# Designing a minibinder against a DUF1569 protein

The target is a DUF1569 domain-containing protein from Planctomycetales.

Target sequence: MSVVTKKVQGRRTVRYETLDELLAEAEQLATSNIRTLGNWSLGQNFKHIAMALDSSIDGSDFKLPAPMRFLMSLFMKRKFLTKSIPPGFKSTAKFIPDKTSTEDGLTALREAVARQKQESKRVPHPGFGKLTKKEWEDFNLRHAEMHMSFIVPNN

Starting binder sequence: HFFLDSDTFRAALRAMADGLERLARRLERRRSDVDEEDRREFREKARDLRRLLRDGASREDLFDAFRQLFEAFMFQAGYPPFFDQD

Computed backbone of the complex, before any changes:
């Protein structure tokens, strides 16, 4: 039975200032006694975050209609960049990770973080349109925080 | 955050809310998989915004109410599609 993530109780409060902090916590969780509150394993969470980071460079096959992007920018952007992104928005099939081991997910995340540091160009965001590199980084951190919040200590 | 006068700001919010309500009704007619709770939450936020507009609420309160309405619409519509593990 799949979990309705919008209604999950007991998620961690997670905040990262840098992608290095995100990766450091992922490394620690990979060797810790944990459980997930959502529909994805630890490895799948890491893989999905890596895929999202890569999409800021490579692009995606999705873009909201222009009127919706306008409303996203006016009403949601500041919240999503500076505060939090709520769970409950569905992923397209392209961003749903396959079954992924913790080690493979962590490897993907390491590579995606390294790539963020090496590549200077970013594509427009599918929901917000053009973002600065700082805005993209903030979005990626808030997005990762939302997924990492589902990973909690066992017990 | 908006640099519009108060009457223009209120009219724009009302027009955009009306547009979202029309889109939500179209979504309900065209899809059988619209979650009932999401639909109910959207309607509740629409009523909240209409009440605040009628009662002369502040620009800040109207902005926040519309943000909540729009967020509820996005949940009902399933947008943006790559944020979550549902």
């Amino acid at each position: 039975m799949s979990v309705v993530t919008k209604k999950v109780q007991g998620r961690r409060t997670v905040r990262y200032e840098t992608l290095d902090e995100l990766l450091a916590e992922a490394e620690q969780l990979a060797t810790s006694n944990i459980r997930t509150l959502g529909n994805w394993s630890l490895g799948q969470n890491f893989k999905h975050i890596a895929m999202a980071l890569d999409s800021s460079i490579d692009g995606s096959d999705f873009k909201l209609p222009a009127p919706m992007r306008f409303l996203m920018s006016l009403f949601m952007k500041r919240k999503f960049l500076t505060k939090s992104i709520p769970p409950g928005f569905k992923s397209t099939a392209k961003f749903i990770p396959d079954k992924t081991s913790t080690e493979d997910g962590l490897t993907a995340l390491r590579e995606a973080v390294a790539r963020q540091k090496q590549e200077s160009k970013r594509v427009p965001h599918p929901g917000f349109g053009k973002l600065t590199k700082k805005e993209w980084e903030d979005f990626n951190l808030r997005h990762a925080e939302m997924h990492m919040s589902f990973i909690v200590p066992n017990n | 955050h908006f640099f519009l006068d108060s009457d223009t700001f209120r009219a724009a919010l009302r027009a955009m809310a009306d547009g979202l309500e029309r889109l939500a009704r179209r979504l309900e007619r065209r899809r059988s998989d619209v979650d009932e709770e999401d639909r109910r939450e959207f309607r509740e936020k629409a009523r909240d915004l209409r009440r605040l507009l009628r009662d002369g609420a502040s620009r800040e309160d109207l902005f926040d109410a519309f943000r909540q309405l729009f967020e509820a619409f996005m949940f009902q519509a399933g947008y943006p599609p790559f944020f979550d593990q549902d």

All structures and binding effects here are computed, and would need experiments to confirm them.

## The binder's C-terminal tail and helices

Up, down, or flat: how do the binder mutations L13Q, E37N and D84L affect predicted binding?

Result: Far down. Binder L13 rested on target F75, E37 formed a salt bridge with target K7, and D84 hydrogen-bonded to target T5, G88, F89 and S91. None of the replacements holds a steady contact, so any of these losses could matter. The starting design remains the current lead, and mutations carry forward only when a variant beats it.

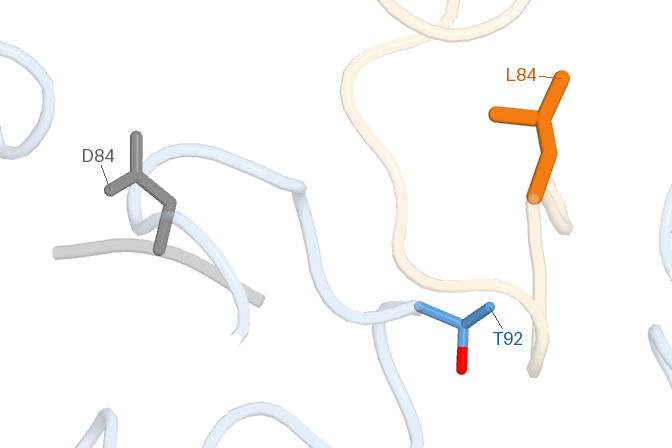
D84L near target T92, with the old side chain gray, the new one orange and the target blue. In every panel, a dashed line is a polar contact in that particular model; some don't hold up in repeat predictions, and the text doesn't count them.

Is there any binding benefit from D38Q with F83D?

Result: None, and the predicted cost is large. Binder D38 paired with target K6, while F83 lay against target F139 and H143. Removing a salt bridge and putting a charge among rings could both hurt, but the variant cannot be placed reliably, so its contacts are unknown.

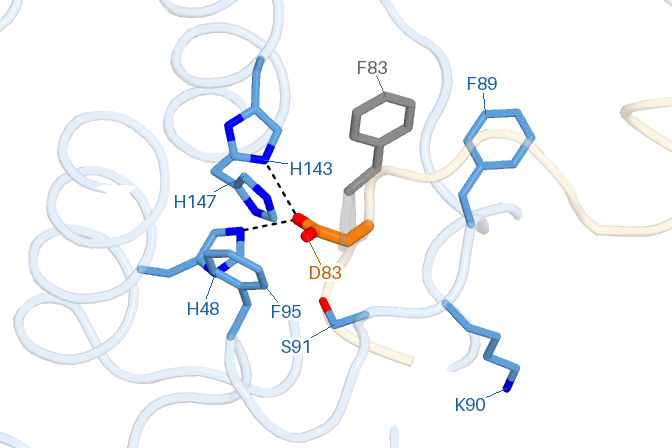
F83D with target H48, F89, H143 and H147.

Would ordering F83S with D86Y give us a better binder than we have now?

Result: No, a predicted equivalent. Binder S83 only grazes the target, and Y86 trades hydrogen bonds with target T5 for a backbone bond to target N39. A new backbone bond from binder F82 to target H143 may help offset the lost packing.

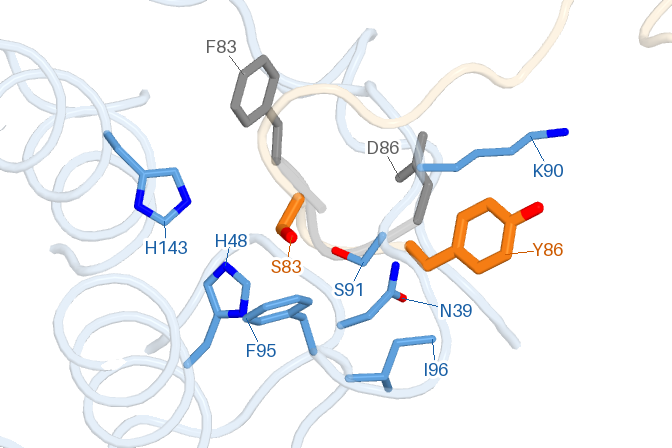
F83S and D86Y with target N39, K90, S91 and H143.

Is the variant with P80A, F82D and D84Q predicted to be the better binder here?

Result: No, predicted worse. Binder A80 reaches target F89, and D82 leaves target H125 and P126 for H48, F95 and H143. Binder Q84, however, loses the aspartate's hydrogen-bond network, which may outweigh the new contacts.

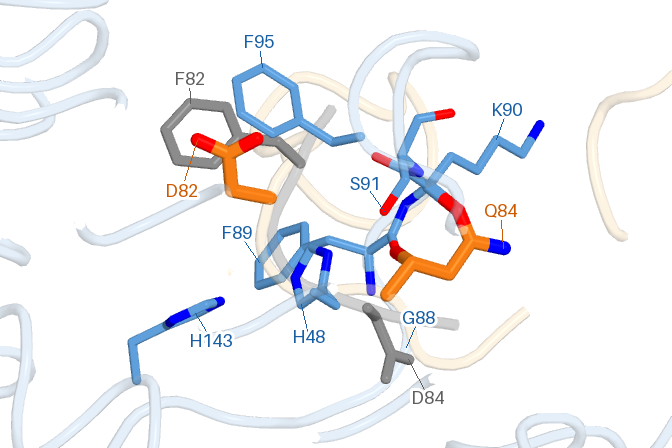
D84Q and F82D with target H48, F89, S91 and H143.

Do M74I, P81L and D84G send predicted binding up, down, or leave it flat?

Result: Up, and this variant becomes the current lead. Binder P81 hardly met the target, whereas leucine settles against target F62, L64 and M72. Binder I74 also reaches target M72, and G84 makes backbone hydrogen bonds with target K90 and S91. Burying more hydrophobic surface plausibly helps, and the aspartate at 84 is dispensable in this combination.

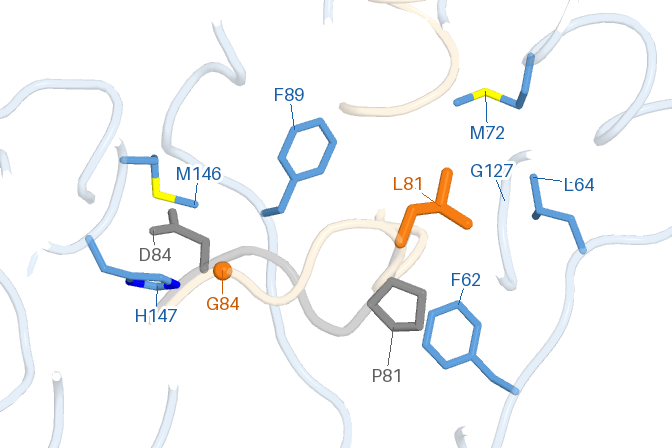
D84G and P81L with target F62, L64, M72 and F89.

Do L13I and F82P bring any binding benefit?

Result: Yes, a predicted benefit, and both are kept. Binder I13 stays on target F75. Binder P82 leaves the phenylalanine's site around target F80, F89 and F139 to lie against F62, T92, F95 and P126. Next door, binder L81 gains a backbone bond with target K90. Proline restricts the backbone and may hold the tail in a suitable shape.

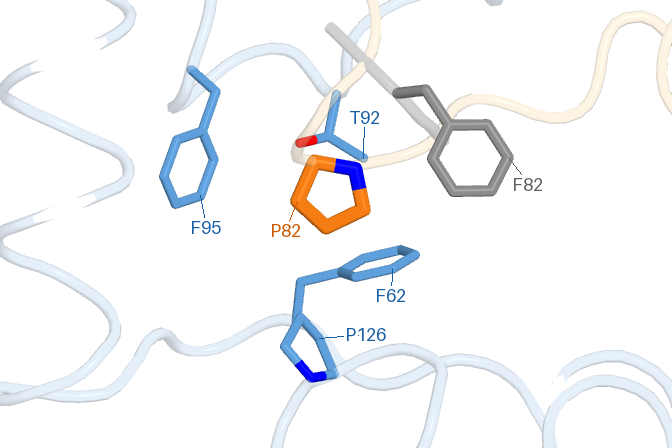
F82P with target F62, T92, F95 and P126.

## The aromatic face of helix 3

Would a design carrying F63T, F70V and F75W give us a better binder?

Result: No, it is expected to bind far worse. Binder T63 no longer reaches the target's F75, and V70 loses target M68 and M72. At the binder's own position 75, tryptophan keeps target K6, G88 and F89. Binder I13 and M16 also come off target F75, suggesting that the smaller side chains loosen the whole hydrophobic patch.

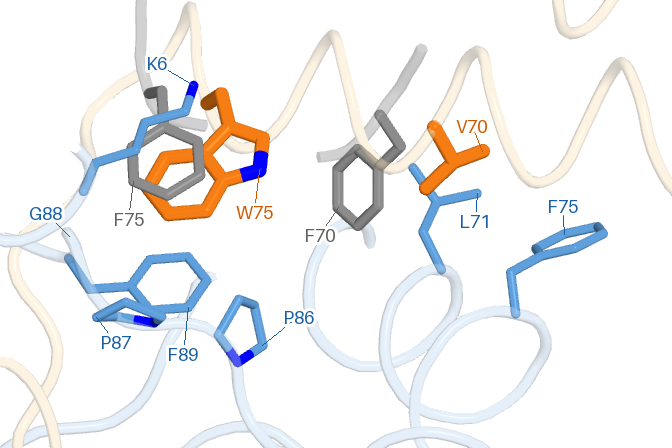
Binder F75W and F70V with target K6, L71, F75 and F89.

## The tip of the tail

Is the Q85Y and D86G variant predicted to bind better?

Result: No, predicted comparable. Binder Y85 keeps the glutamine's packing against target T5, M146, H147 and F150, adds G38 and W40, and hydrogen-bonds to the backbone of target N39 and W40. Binder G86 gives up bonds to target T5 and N39, so gains and losses may cancel.

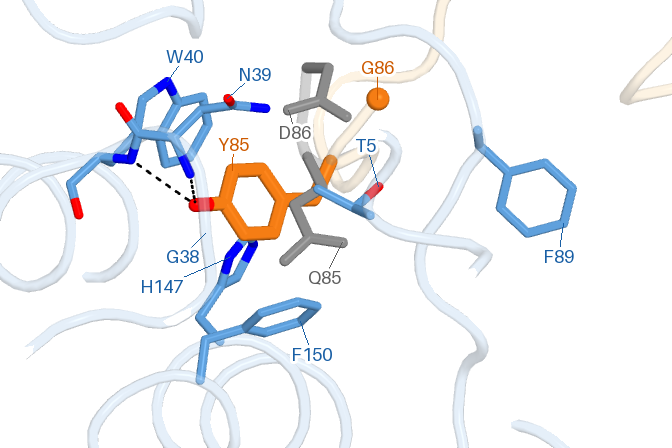
Q85Y and D86G with target T5, N39, W40 and F150.

## The helices on the target's hydrophobic patch

Up, down, or flat: where does modelled binding go with M16L, E71I and I74L?

Result: Down. Binder L16 adds contact with target L71, and L74 stays on target F89. Binder I71 still touches target M76 but cannot form the glutamate's salt bridge with target K79. That missing charge pair is a plausible cause, though it is not tested alone.

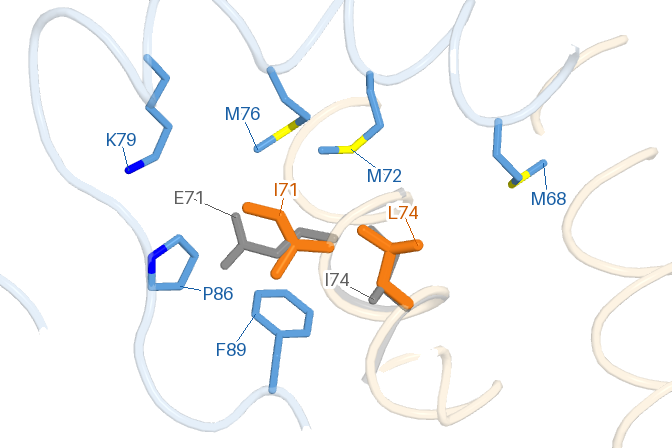
E71I and I74L with target M76, K79 and F89.

Is anything gained in binding from F66V with F70M?

Result: Nothing, as the pair is a predicted liability. Binder V66 keeps target F75 but loses L71, while M70 exchanges target M68 for F75. Both remain hydrophobic, which suggests that this patch also rewards the breadth and rigidity of a ring.

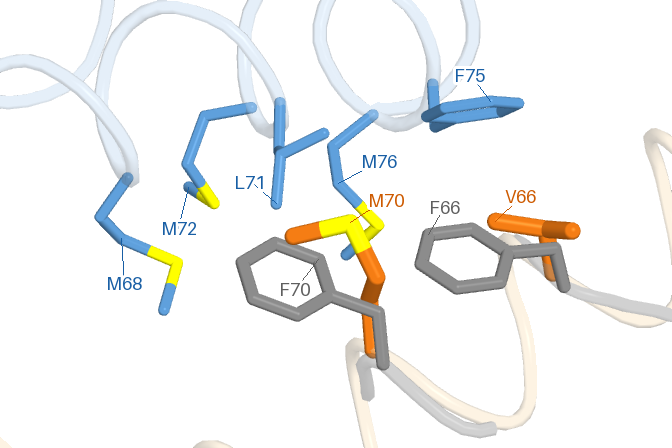
F70M and F66V with target M68, L71, M72, F75 and M76.

## Position 85 and the flanking helices

Would ordering M16L with Q85Y give us a better binder than the current lead?

Result: Yes, a better one by prediction, and it takes over as the current lead. Binder L16 touches target L71 as well as F75. Binder Y85 again extends beyond the glutamine's reach to target G38, N39 and W40, this time with binder D86 retained. Both mutations appeared earlier without a gain, so their former companions may have masked a benefit. Neither can take sole credit.

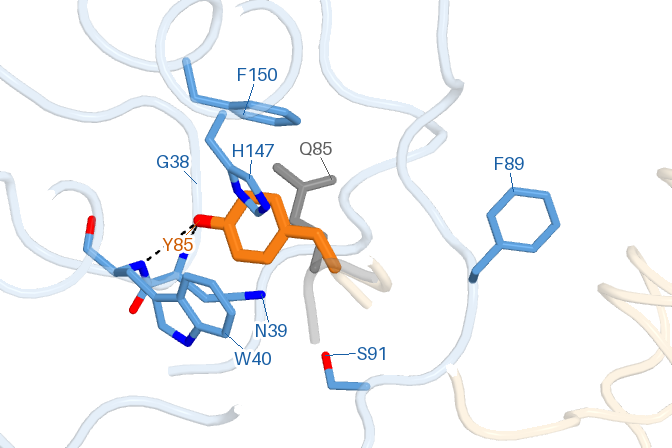
Q85Y with target G38, N39, W40, H147 and F150.

Is the variant with E37D, G78S and Y85H predicted to be the stronger binder?

Result: No, predicted weaker. Binder D37 preserves the salt bridge with target K7, and position 78 still only brushes target K90. Binder H85 bonds to target H147 but loses target G38 and the bonds to the backbone of N39 and W40. Histidine probably lacks the reach of tyrosine's hydroxyl.

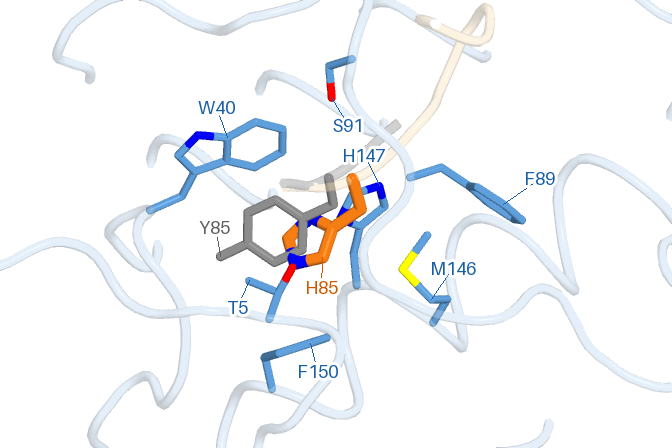
Y85H with target T5, W40, H147 and F150.

## The tail along target residues 88 to 92

With L81N and D86E, is computed binding up, down, or flat?

Result: Sharply down. Binder N81 loses the leucine's packing against target F62, L64 and F89, and E86 retains only a backbone bond to target N39. The whole binder shifts, pulling its I13 and L16 off target F75. A polar amide seems poorly suited to the leucine's site, although the longer acid may contribute.

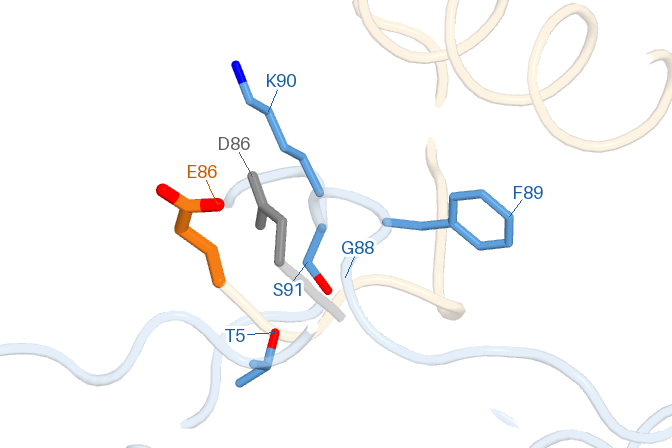
D86E with target T5, F89, K90 and S91.

Any binding benefit from E37D, P80E and D86G?

Result: No predicted benefit, and no harm. Binder D37 still pairs with target K7, and E80 swaps packing on target K90 for a backbone bond to T92. Binder G86 loses target K90 and S91 but keeps its backbone bonds to N39 and F89, suggesting that the terminal side chain matters little here.

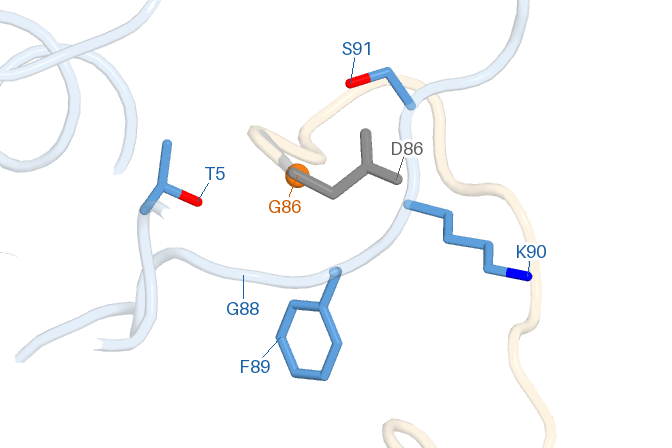
D86G with target F89, K90 and S91.

Would we get a better binder by ordering D55E with P80E?

Result: No, an equivalent one is expected. Binder position 55 has no lasting target contact with either acid. Binder E80 lies against target K90, as proline did, and adds S91 and T92. It forms no salt bridge with the lysine, and the position appears tolerant.

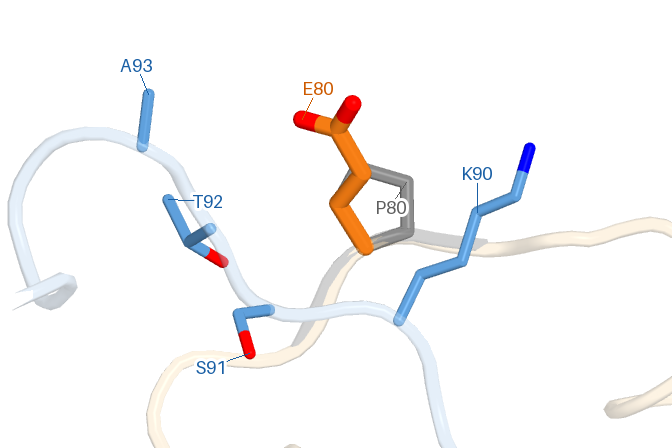
P80E with target K90, S91, T92 and A93.

## Large side chains around target F89

Are binder mutations F75Q, F83S and Y85S predicted to improve on the current lead?

Result: No, predicted far worse. Binder Q75 loses target K6 and F89, and S85 loses target W40, H147 and F150. Binder S83 keeps target F139 and H143 but gives up F80, I85, F89 and H125. F83S was tolerated alongside D86Y in the starting design, where that ring was less enclosed. It may matter more now, or the other rings may account for the drop.

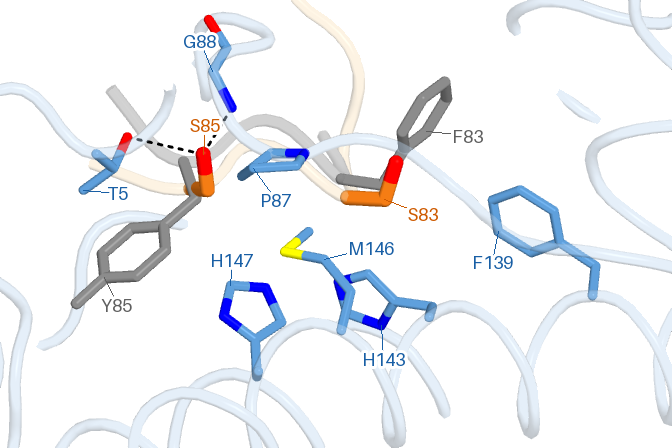
Y85S and F83S with target T5, F139, H143 and M146.

Up, down, or flat: what do P80L and L81Y do to predicted binding?

Result: Down. Binder L80 adds target T92, while Y81 keeps target F62 and F89 but loses L64. Nearby, binder F83 moves from target F80, I85 and F89 toward A52 and P126. The added bulk may be unseating that neighbor.

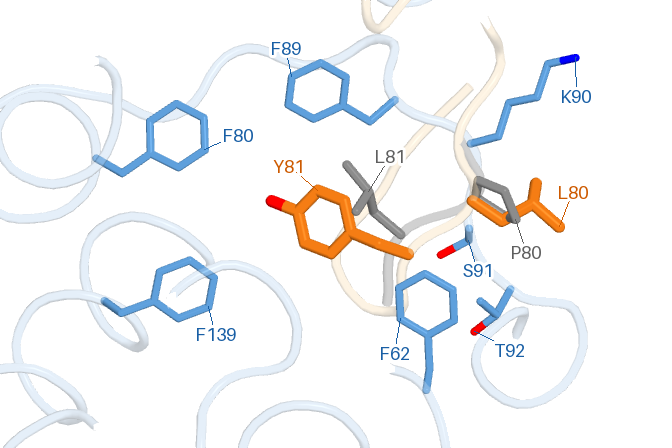
L81Y and P80L with target F62, F80, F89, K90 and T92.

Does binding benefit from binder mutations F75Y and L81K?

Result: No, they are a severe predicted liability. Binder Y75 keeps the phenylalanine's contacts and adds a hydrogen bond to the backbone of target P87. Binder K81 retains backbone pairing with target K90 and T92 but loses F62, L64 and F89. A charge at this hydrophobic site is the likelier culprit.

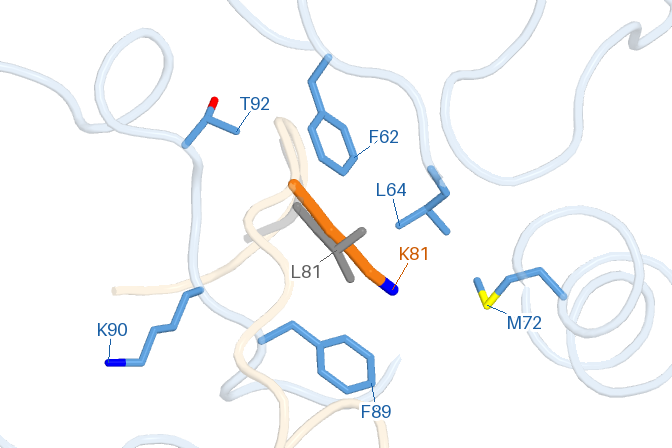
L81K with target F62, L64, M72 and F89.

## The whole interface

The best design carries L13I, M16L, M74I, P81L, F82P, D84G and Q85Y, and is predicted to bind far better than the start, with a confidently modelled interface.

Final binder sequence: HFFLDSDTFRAAIRALADGLERLARRLERRRSDVDEEDRREFREKARDLRRLLRDGASREDLFDAFRQLFEAFIFQAGYPLPFGYD

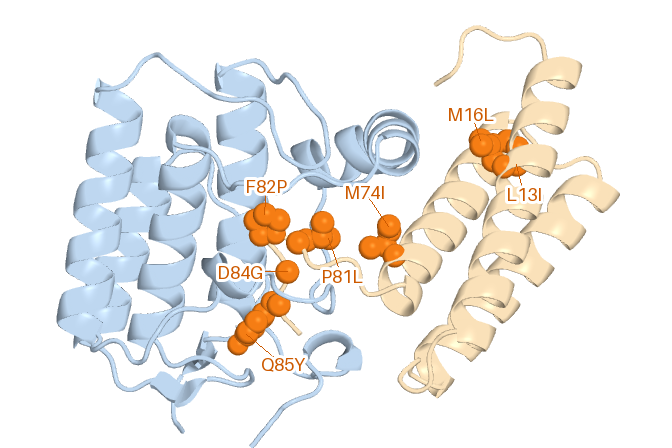
The final complex, with the target pale blue, the binder pale orange and the mutated side chains as orange spheres.

What does this target want from a binder? The predictions favor helices that cover target M68, L71, M72, F75 and M76 with broad hydrophobic side chains: phenylalanines at binder 63, 66 and 70, supported by I13 and L16. Binder I74 and F75 cover target F89, and acids at binder 37, 38, 41 and 71 meet target K6, K7 and K79.

In the binder's tail, they favor leucine at 81, proline at 82, phenylalanine at 83, glycine at 84 and tyrosine at 85, with backbone hydrogen bonds along target residues 88 to 92. Binder positions 80 and 86 allow some variety. Since mutations came in groups, these preferences are inferences, but the predictions argue against shrinking the rings of helix 3, removing the acid at 71, shortening the tyrosine at 85, or placing a polar, charged or bulkier residue at 81.